# A nanobody against a Hyphomicrobiales histidine kinase

The starting design was a 116-residue nanobody that sat across two helical stretches and an adjoining loop of a histidine kinase from Hyphomicrobiales. All structures and effects on binding described here came from computation rather than experiment.

Target sequence, possibly a single domain of the kinase: METLKSKPEESKAQQELGDETFMSAADLRNYMTEMQMAKATKSVEGMDRAEKARQDLVKRLAEPIDLTPERLKEILQPLKSKLRAAAERGQTELMVMRFPNALCTDHGRAINNSDQAWPETLTGRPRQAYELWRDQLRSAGFRLSAIIIEWPGGLPGDVGFFLKWGDTKK

Starting nanobody, numbered sequentially rather than by an antibody scheme: QLQLVESGGGLVQAGGSMRLSCAASGSSRIFSAGWHRQAPGKQRELVAAILVDGTTYDDSVKGRFTISRDNTKNTVYLQMNSLKVEDTAVYYCARLLLLTTRPDYWGQGTQVTVSS

In silico complex, binder last:
């Protein structure tokens, strides 16, 4: 089964999140491009560039940012648009953040094992995103899931945060 | 948990000014908030809201009332100018949830009485 990441609209949506400061959208796009090129070429130079891009993204996302109302406006305006569009298409979830598992203290092990303590492993901006959801969005009926979305060499890779709003039994 | 405490209400003559404050205590920050009012015999109505992406006002107070916030004090204000007898009500502060703008915490209210 193909992943949701193959949709052109998800790639455009990640690009349109546009906040170079908090989401590091340009660094994420560069990292994903270099990973694709490395897979296609299978060269040492391609692997070195992909690793450099991954490290750059990790460095950016490791540094917390003050989430002022002005910063939140920049984050939430495009998110509202995507949520409306997804809901109008009948979707009940949306990936809102993707990051390397190096931003987890256990490199994603708790997330991979569905350990309920997984939020304690988050660092940097992924931690801030979780806390924003917990404090401001959870009571509005949004759920947050953390999922390993890539398995390079059979090992857990990048983490995706998914915001969900459909019906549940709970 | 979050508690909201309003202050600044009281008696004022028509044409006067008054500033209401809503201080939040607890671990959660206020990013979006609303002031609502309830006059005797009427339903509670939204007067002003401050969201992360802007402010809104009821038509009856536009140009006379200003909502603002101080993020460092986790406090929201309502500046009320050119007060009219019709503004007499109990004023309530509410935290509004991000994205949906529904209230999830309310203060106990503060009385504003405008005399002619």
């Amino acid at each position: 089964m193909e992943t949701l990441k193959s949709k052109p609209e998800e790639s455009k949506a990640q690009q349109e999140l546009g906040d170079e400061t908090f989401m590091s959208a340009a660094d994420l796009r560069n990292y994903m491009t270099e990973m694709q090129m490395a897979k296609a070429t299978k060269s040492v130079e391609g692997m070195d560039r992909a690793e450099k891009a991954r490290q750059d993204l990790v460095k950016r996302l490791a540094e917390p940012i003050d989430l002022t109302p002005e910063r939140l406006k920049e984050i939430l305006q495009p998110l509202k648009s995507k949520l409306r569009a997804a809901a109008e298409r009948g979707q009940t979830e949306l990936m809102v953040m993707r990051f390397p598992n190096a931003l987890c203290t256990d490199h994603g092990r708790a997330i991979n094992n569905s350990d309920q303590a997984w939020p304690e492993t988050l660092t940097g901006r992924p931690r801030q995103a979780y806390e924003l959801w917990r404090d401001q969005l959870r009571s509005a009926g949004f759920r947050l899931s953390a999922i390993i979305i890539e398995w390079p060499g059979g090992l857990p890779g990048d983490v995706g945060f998914f915001l969900k709003w459909g019906d549940t039994k709970k | 948990q979050l508690q909201l405490v309003e202050s600044g209400g009281g008696l004022v003559q028509a044409g006067g000014s008054m500033r209401l404050s809503c201080a939040a205590s607890g671990s959660s920050r206020i990013f979006s908030a609303g002031w609502h009012r309830q006059a005797p015999g009427k339903q509670r109505e939204l007067v002003a809201a401050i969201l992360v992406d802007g402010t809104t006002y009821d038509d009856s107070v536009k140009g006379r009332f200003t909502i603002s916030r101080d993020n460092t004090k986790n406090t929201v204000y309502l500046q009320m100018n050119s007060l009219k007898v019709e503004d007499t009500a109990v004023y309530y502060c509410a935290r509004l949830l991000l994205l949906t703008t529904r209230p999830d915490y309310w203060g106990q209210g503060t009385q504003v009485t405008v005399s002619s």

CDR3 laid a run of leucines on the helices: Leu97 on target Ala140, Leu98 against Leu76 and Gln136, and Leu99 among Lys80, Leu137 and Phe142. Nanobody Arg95 hydrogen-bonded to the backbone of target Asp135. In CDR1, Phe31 rested on target Leu72 and Gln136, while Arg29 made a salt bridge with target Asp66 and a backbone hydrogen bond to Gln136. Asp53 of CDR2 lay against target Lys73 and paired with Lys80, and framework residues Arg69 and Asn71 met target Pro69.

Each step was made on, and compared with, the best design up to that point, called the template.

## The CDR3 edge and the CDR1 aromatic

Step 1, L97N+R102P, left predicted affinity about the same, so the template stayed. In CDR3, Asn97 kept the leucine's contact with target Ala140 and added a hydrogen bond to the backbone of Gln136, while Pro102 gave up the arginine's glancing contact with Ala140. New contacts appeared nearby, including a hydrogen bond from nanobody Arg95 to target Gln136, but they brought no net benefit.

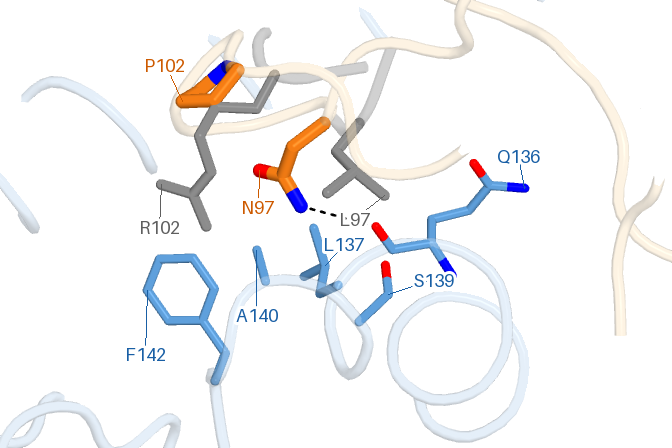
L97N+R102P near target Gln136, Ser139 and Ala140, with old side chains in gray, new ones in orange and target residues in blue. In every panel, a dashed line is a polar contact in that particular model; a bond that most other predictions lack is treated as absent in the text.

In step 2, F31V gave a large predicted loss. The CDR1 phenylalanine had lain against target Leu72 and Gln136, and with valine the nanobody could not be placed reliably. A short, branched side chain probably could not reach the surface that the ring had covered.

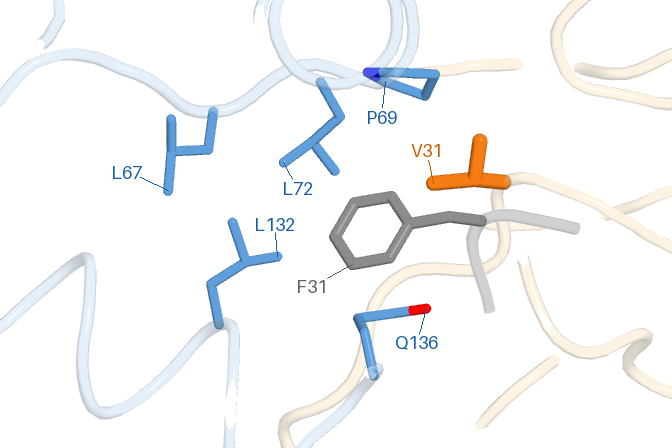
F31V with target Pro69, Leu72 and Gln136.

## CDR2 and CDR3 along the helices

V52E+D104L, step 3, was computed to be strongly unfavorable. Val52 in CDR2 had brushed target Pro69, Leu72, Lys73 and Leu76, and Asp104 in CDR3 had just reached target Ser139. The variant had no dependable binding mode. A charge beside a mostly nonpolar patch could have been costly, as could the loss of the aspartate, and this step did not separate the two.

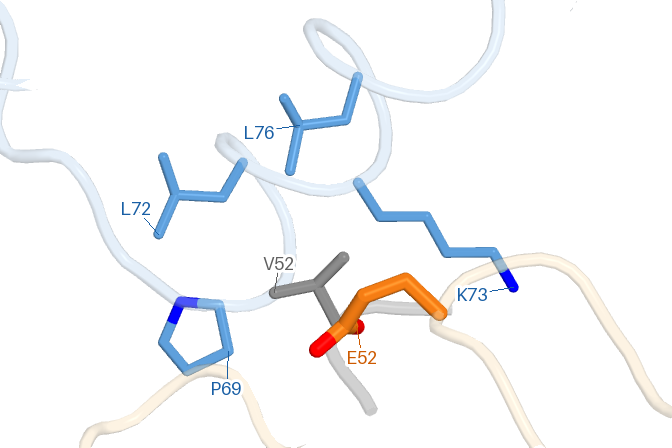
V52E beside target Pro69, Leu72, Lys73 and Leu76.

Step 4 made D104N alone, and predicted affinity was far lower. Asparagine has nearly the shape of aspartate but no charge, and the modelled complex became uncertain. The faint contact between Asp104 and target Ser139 did not explain so large an effect. The carboxylate may have mattered electrostatically or supported the conformation of CDR3.

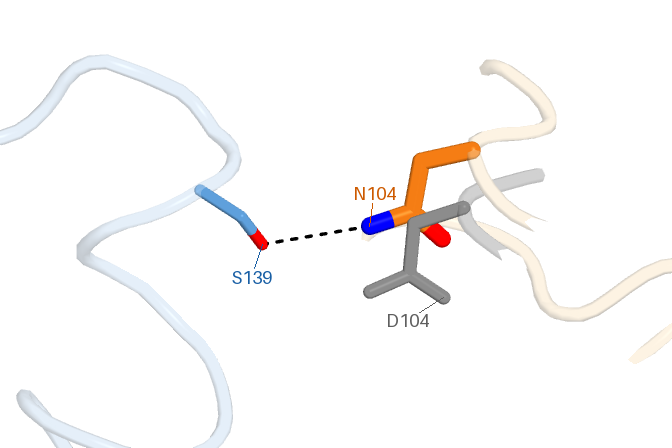
D104N next to target Ser139.

With V52T+L98D, step 5 produced a much poorer predicted binder. Nanobody Leu98 had lain against target Leu76 and Gln136, and no convincing complex remained after the change. Threonine at 52 preserved valine's shape, whereas aspartate at 98 brought charge to a hydrophobic contact. That made L98D the likelier cause, although both could have contributed.

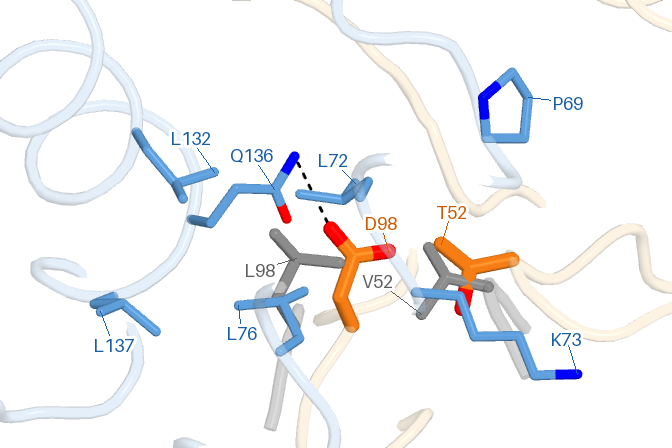
V52T+L98D among target Leu72, Lys73, Leu76 and Gln136.

## Around target Leu67 and Gln136

Step 6 introduced F31Y+T101D, a predicted gain, and this variant became the template. Tyr31 kept the ring's contacts with target Leu72 and Gln136, added Pro69, and hydrogen-bonded to the backbone of target Leu67. In CDR3, Asp101 just grazed target Lys80, where threonine had made no lasting contact.

Elsewhere, nanobody Arg29 gained a hydrogen bond to the target Leu67 backbone, Arg95 gained one to target Gln136, and Leu98 reached target Leu72. The tyrosine hydroxyl is an attractive explanation, since it adds a polar anchor without sacrificing the ring, but neither mutation was tested alone.

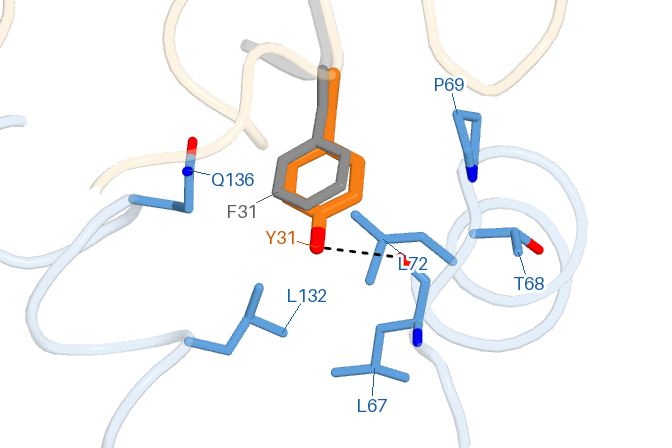
F31Y with target Leu67, Pro69, Leu72 and Gln136.

R95L in step 7 lowered predicted affinity sharply. This CDR3 arginine had hydrogen-bonded to target Gln136 and the backbone of Asp135. A leucine side chain is shorter and cannot donate such bonds, which may be why the variant found no well-defined position on the target.

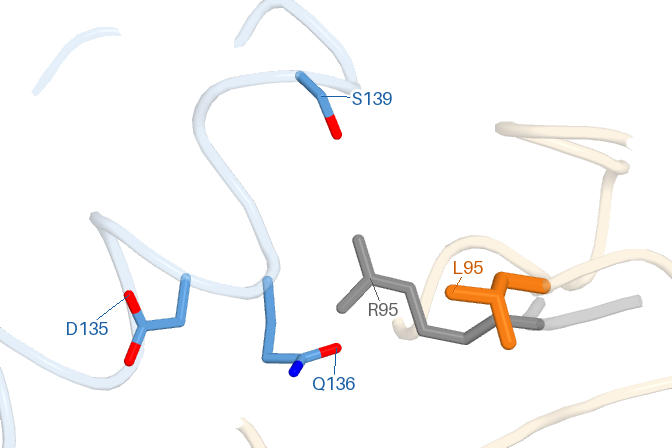
R95L facing target Asp135, Gln136 and Ser139.

Step 8, D104R, was computed to be highly unfavorable. A long, positive side chain replaced the small acid near target Ser139, and the nanobody's placement became unreliable. This fitted a role for the negative charge, although the added bulk could also have hurt.

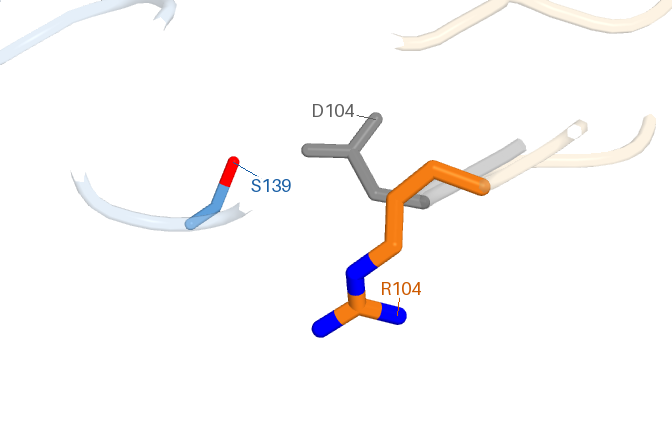
D104R next to target Ser139.

In step 9, L98V brought a large predicted loss. Leu98 had touched target Leu72, Leu76, Leu132 and Gln136, whereas valine held only Leu76 and Gln136. Nanobody Val52 shifted from target Leu72 to Leu76, Asp53 left target Lys73, and Arg95 lost its bond to target Gln136. Being hydrophobic was apparently not enough at this site, which seemed to need leucine's reach.

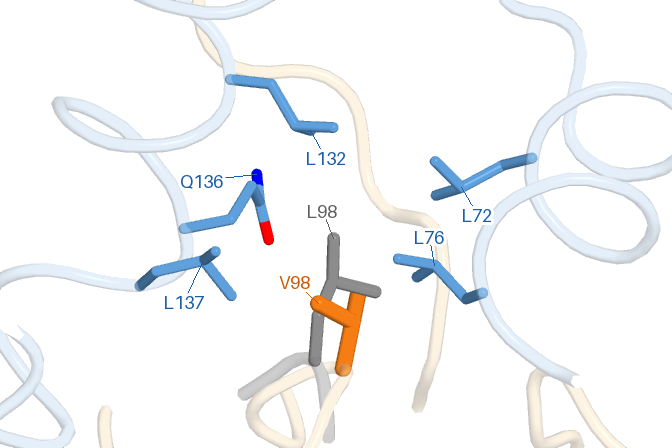
L98V among target Leu72, Leu76, Leu132 and Gln136.

Y31H made step 10 a far poorer predicted binder. Tyr31 had both covered target Pro69, Leu72 and Gln136 and bonded to the Leu67 backbone, and the histidine variant could not be docked with confidence. Histidine is aromatic too, but its smaller, more polar ring probably suited this largely nonpolar surface less well than a six-membered one.

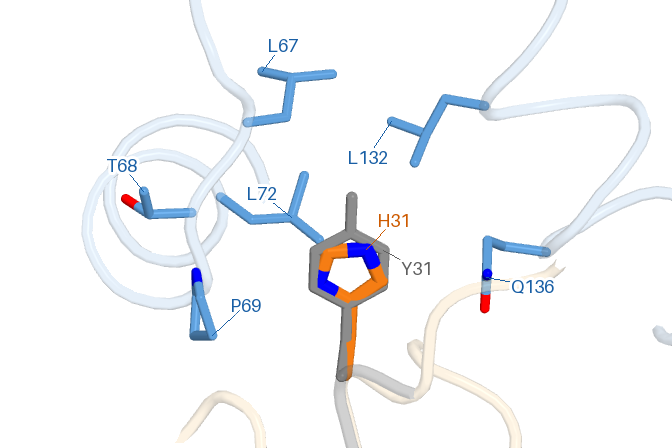
Y31H, laid onto the earlier design's pose, with target Leu67, Pro69, Leu72 and Gln136.

Step 11 tested R29L, and predicted affinity was much lower. The CDR1 leucine settled on target Pro69, giving up the arginine's salt bridge with Asp66 and hydrogen bonds to Leu67 and Gln136. Nanobody Tyr31 also lost its bond to target Leu67, and Val52 moved along the helix to target Leu76 and Gln77. Arg29 may therefore have helped hold its neighbors in register.

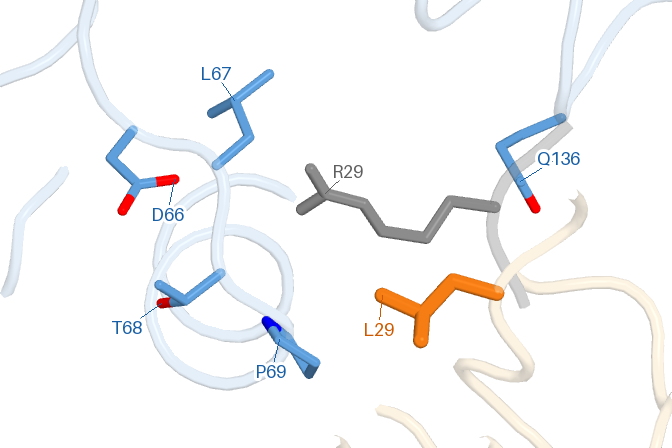
R29L near target Asp66, Leu67, Pro69 and Gln136.

## The middle and base of CDR3

L98D on its own, step 12, was computed to be very unfavorable. It put a carboxylate where leucine had nestled among target Leu72, Leu76 and Leu132, and no trustworthy complex emerged. Stripping water from a charge with no partner is expensive. This mutation could thus have been enough to explain step 5, leaving the effect of V52T unknown.

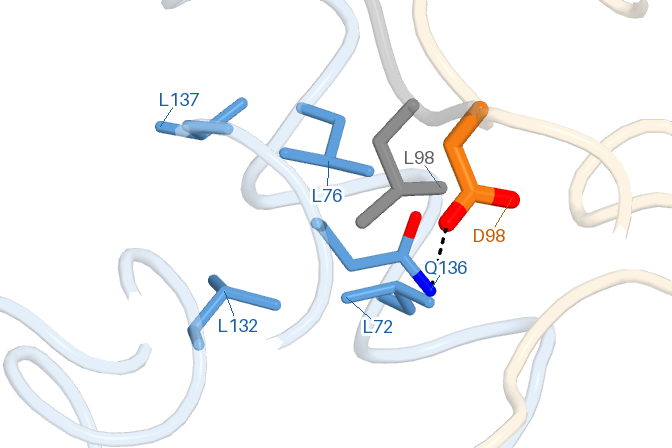
L98D among target Leu72, Leu76, Leu132 and Leu137.

Step 13, R102S, was computed to be roughly neutral and was not carried forward. Arg102 had only skimmed target Ala140, and serine made no persistent contact. Nanobody Leu97 picked up target Gln136 and Ser139, while Leu98 lost target Leu72. As in step 1, the arginine appeared dispensable.

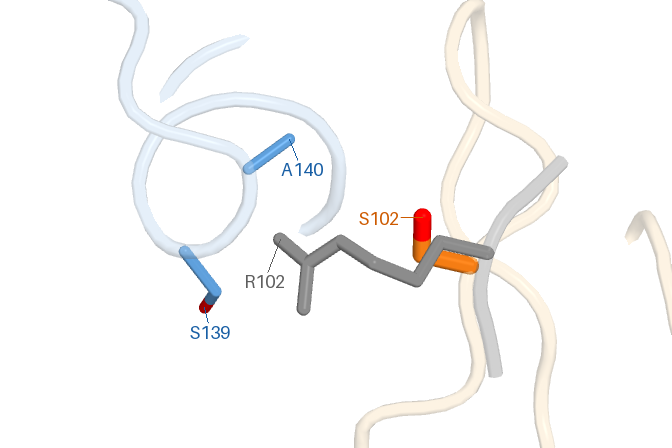
R102S near target Ser139 and Ala140.

For D104S in step 14, the predicted loss was large. Serine is small and can hydrogen-bond, yet with it in place of the aspartate near target Ser139, the binding mode was unresolved. Asparagine, arginine and serine had now each fared badly as single mutations, which pointed to the missing charge more than to size.

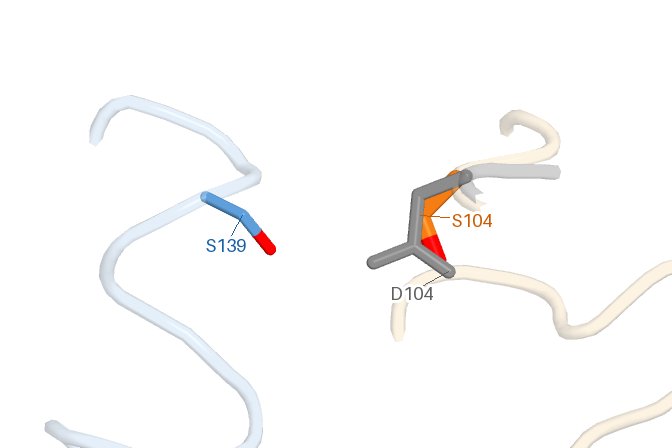
D104S next to target Ser139.

## CDR1 and the polar contacts at the rim

Step 15 made S32N, and predicted affinity was higher, so Asn32 joined the template. Neither serine nor asparagine at this CDR1 position held a steady contact with the target, and the only new contact was between nanobody Val52 and target Pro69. The contacts did not really explain the gain. An effect on the loop around Tyr31 is one possibility.

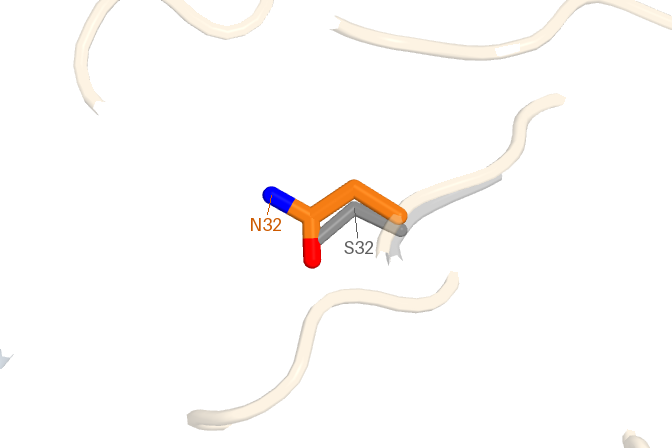
S32N, with no target residue close enough to be drawn.

D53E+D104Q, step 16, gave a poorer predicted binder. Glu53 kept the salt bridge with target Lys80 but lost the aspartate's contact with Lys73, while Gln104 formed a hydrogen bond to target Ser139. Either mutation could have caused the loss. The complex remained defined without a charge at 104, so that charge was not an absolute requirement, at least with glutamine on this template.

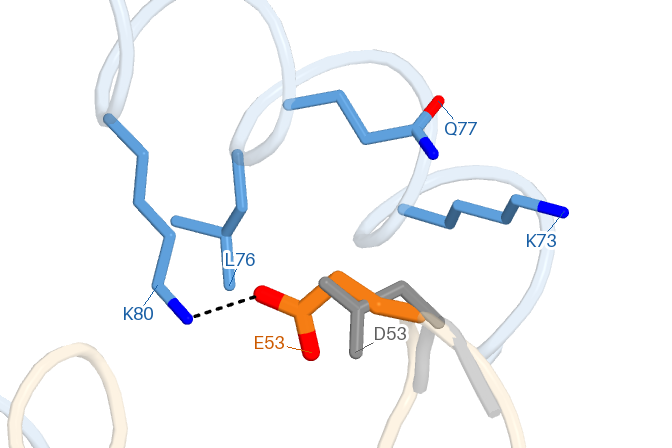
D53E beside target Lys73, Leu76, Gln77 and Lys80.

Step 17 repeated R29L, now alongside Asn32, and it was computed to be unfavorable. Leu29 made only a light contact with target Gln136, and the arginine's salt bridge to Asp66 and hydrogen bonds to Leu67 and Gln136 were gone. The penalty was milder than in step 11, but on both templates the target's acidic loop appeared to prefer arginine.

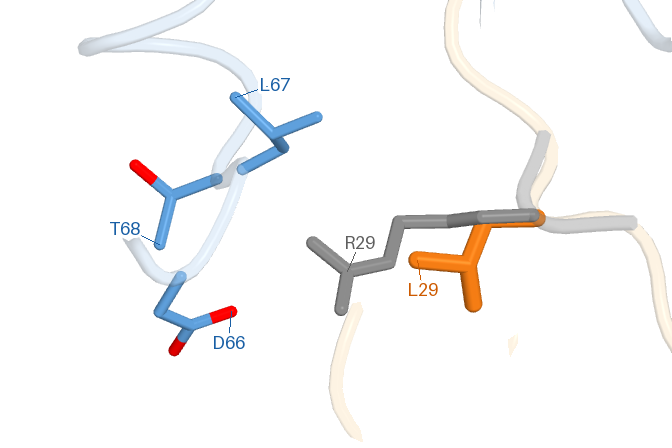
R29L near target Asp66, Leu67 and Thr68.

In step 18, L97N alone was computed to be favorable and was kept. Leu97 had rested on target Ser139 and Ala140. Asparagine retained Ala140 and hydrogen-bonded to the backbone of Gln136, which a leucine side chain cannot do. Elsewhere in CDR3, Arg95 bonded to target Ser139, the Leu98 backbone bonded to target Lys80, and Asp101 formed a salt bridge with that lysine. Nanobody Tyr31 lost some packing against target Leu67.

The same mutation had brought no net gain in step 1. Pro102 may have offset it there, or the benefit may have depended on the mutations adopted since.

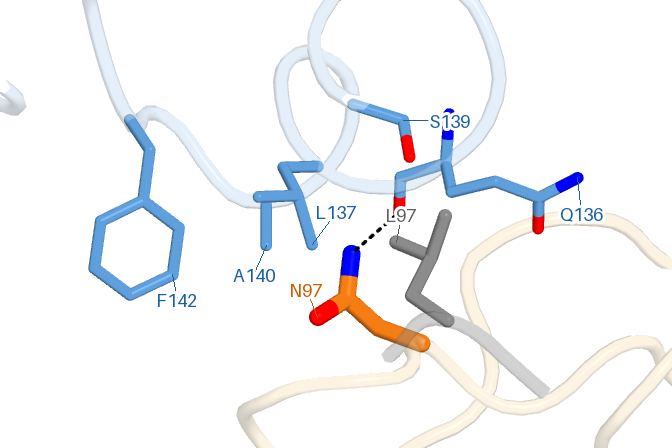
L97N with target Gln136, Ser139 and Ala140.

## What the target wants from a binder

The best design came from step 18 and carried F31Y+S32N+L97N+T101D. Its predicted affinity was far higher than that of the start, and its interface was modelled with confidence.

Final sequence: QLQLVESGGGLVQAGGSMRLSCAASGSSRIYNAGWHRQAPGKQRELVAAILVDGTTYDDSVKGRFTISRDNTKNTVYLQMNSLKVEDTAVYYCARLNLLTDRPDYWGQGTQVTVSS

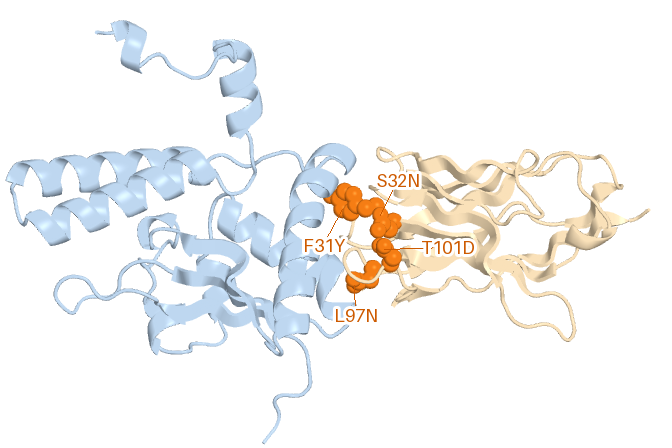
The whole final complex, with the target in pale blue, the nanobody in pale orange and the side chains that differ from the start as orange spheres.

The predictions favored a well-fitted hydrophobic center. That meant leucine at nanobody position 98, against target Leu72 and Leu76, and a large aromatic ring at 31, where the best design's tyrosine also reached the target Leu67 backbone. Nanobody Leu99 covered target Leu79, Leu83, Leu137 and Phe142, although it was never varied.

Around that center, they favored specific polar partners: Arg29 for target Asp66, Arg95 for the target Asp135 backbone, and Asn97 for the target Gln136 backbone. Nanobody Asp53 and Asp101 both paired with target Lys80, though neither was tested in isolation. Asp104 and Asn32 were preferred for reasons their contacts did not fully reveal, while position 102 tolerated change.

The predictions argued against shrinking the side chains at 31 or 98, putting a charge into the target's leucine patch, trading Arg29 or Arg95 for leucine, and replacing Asp104, however peripheral it looked at the start.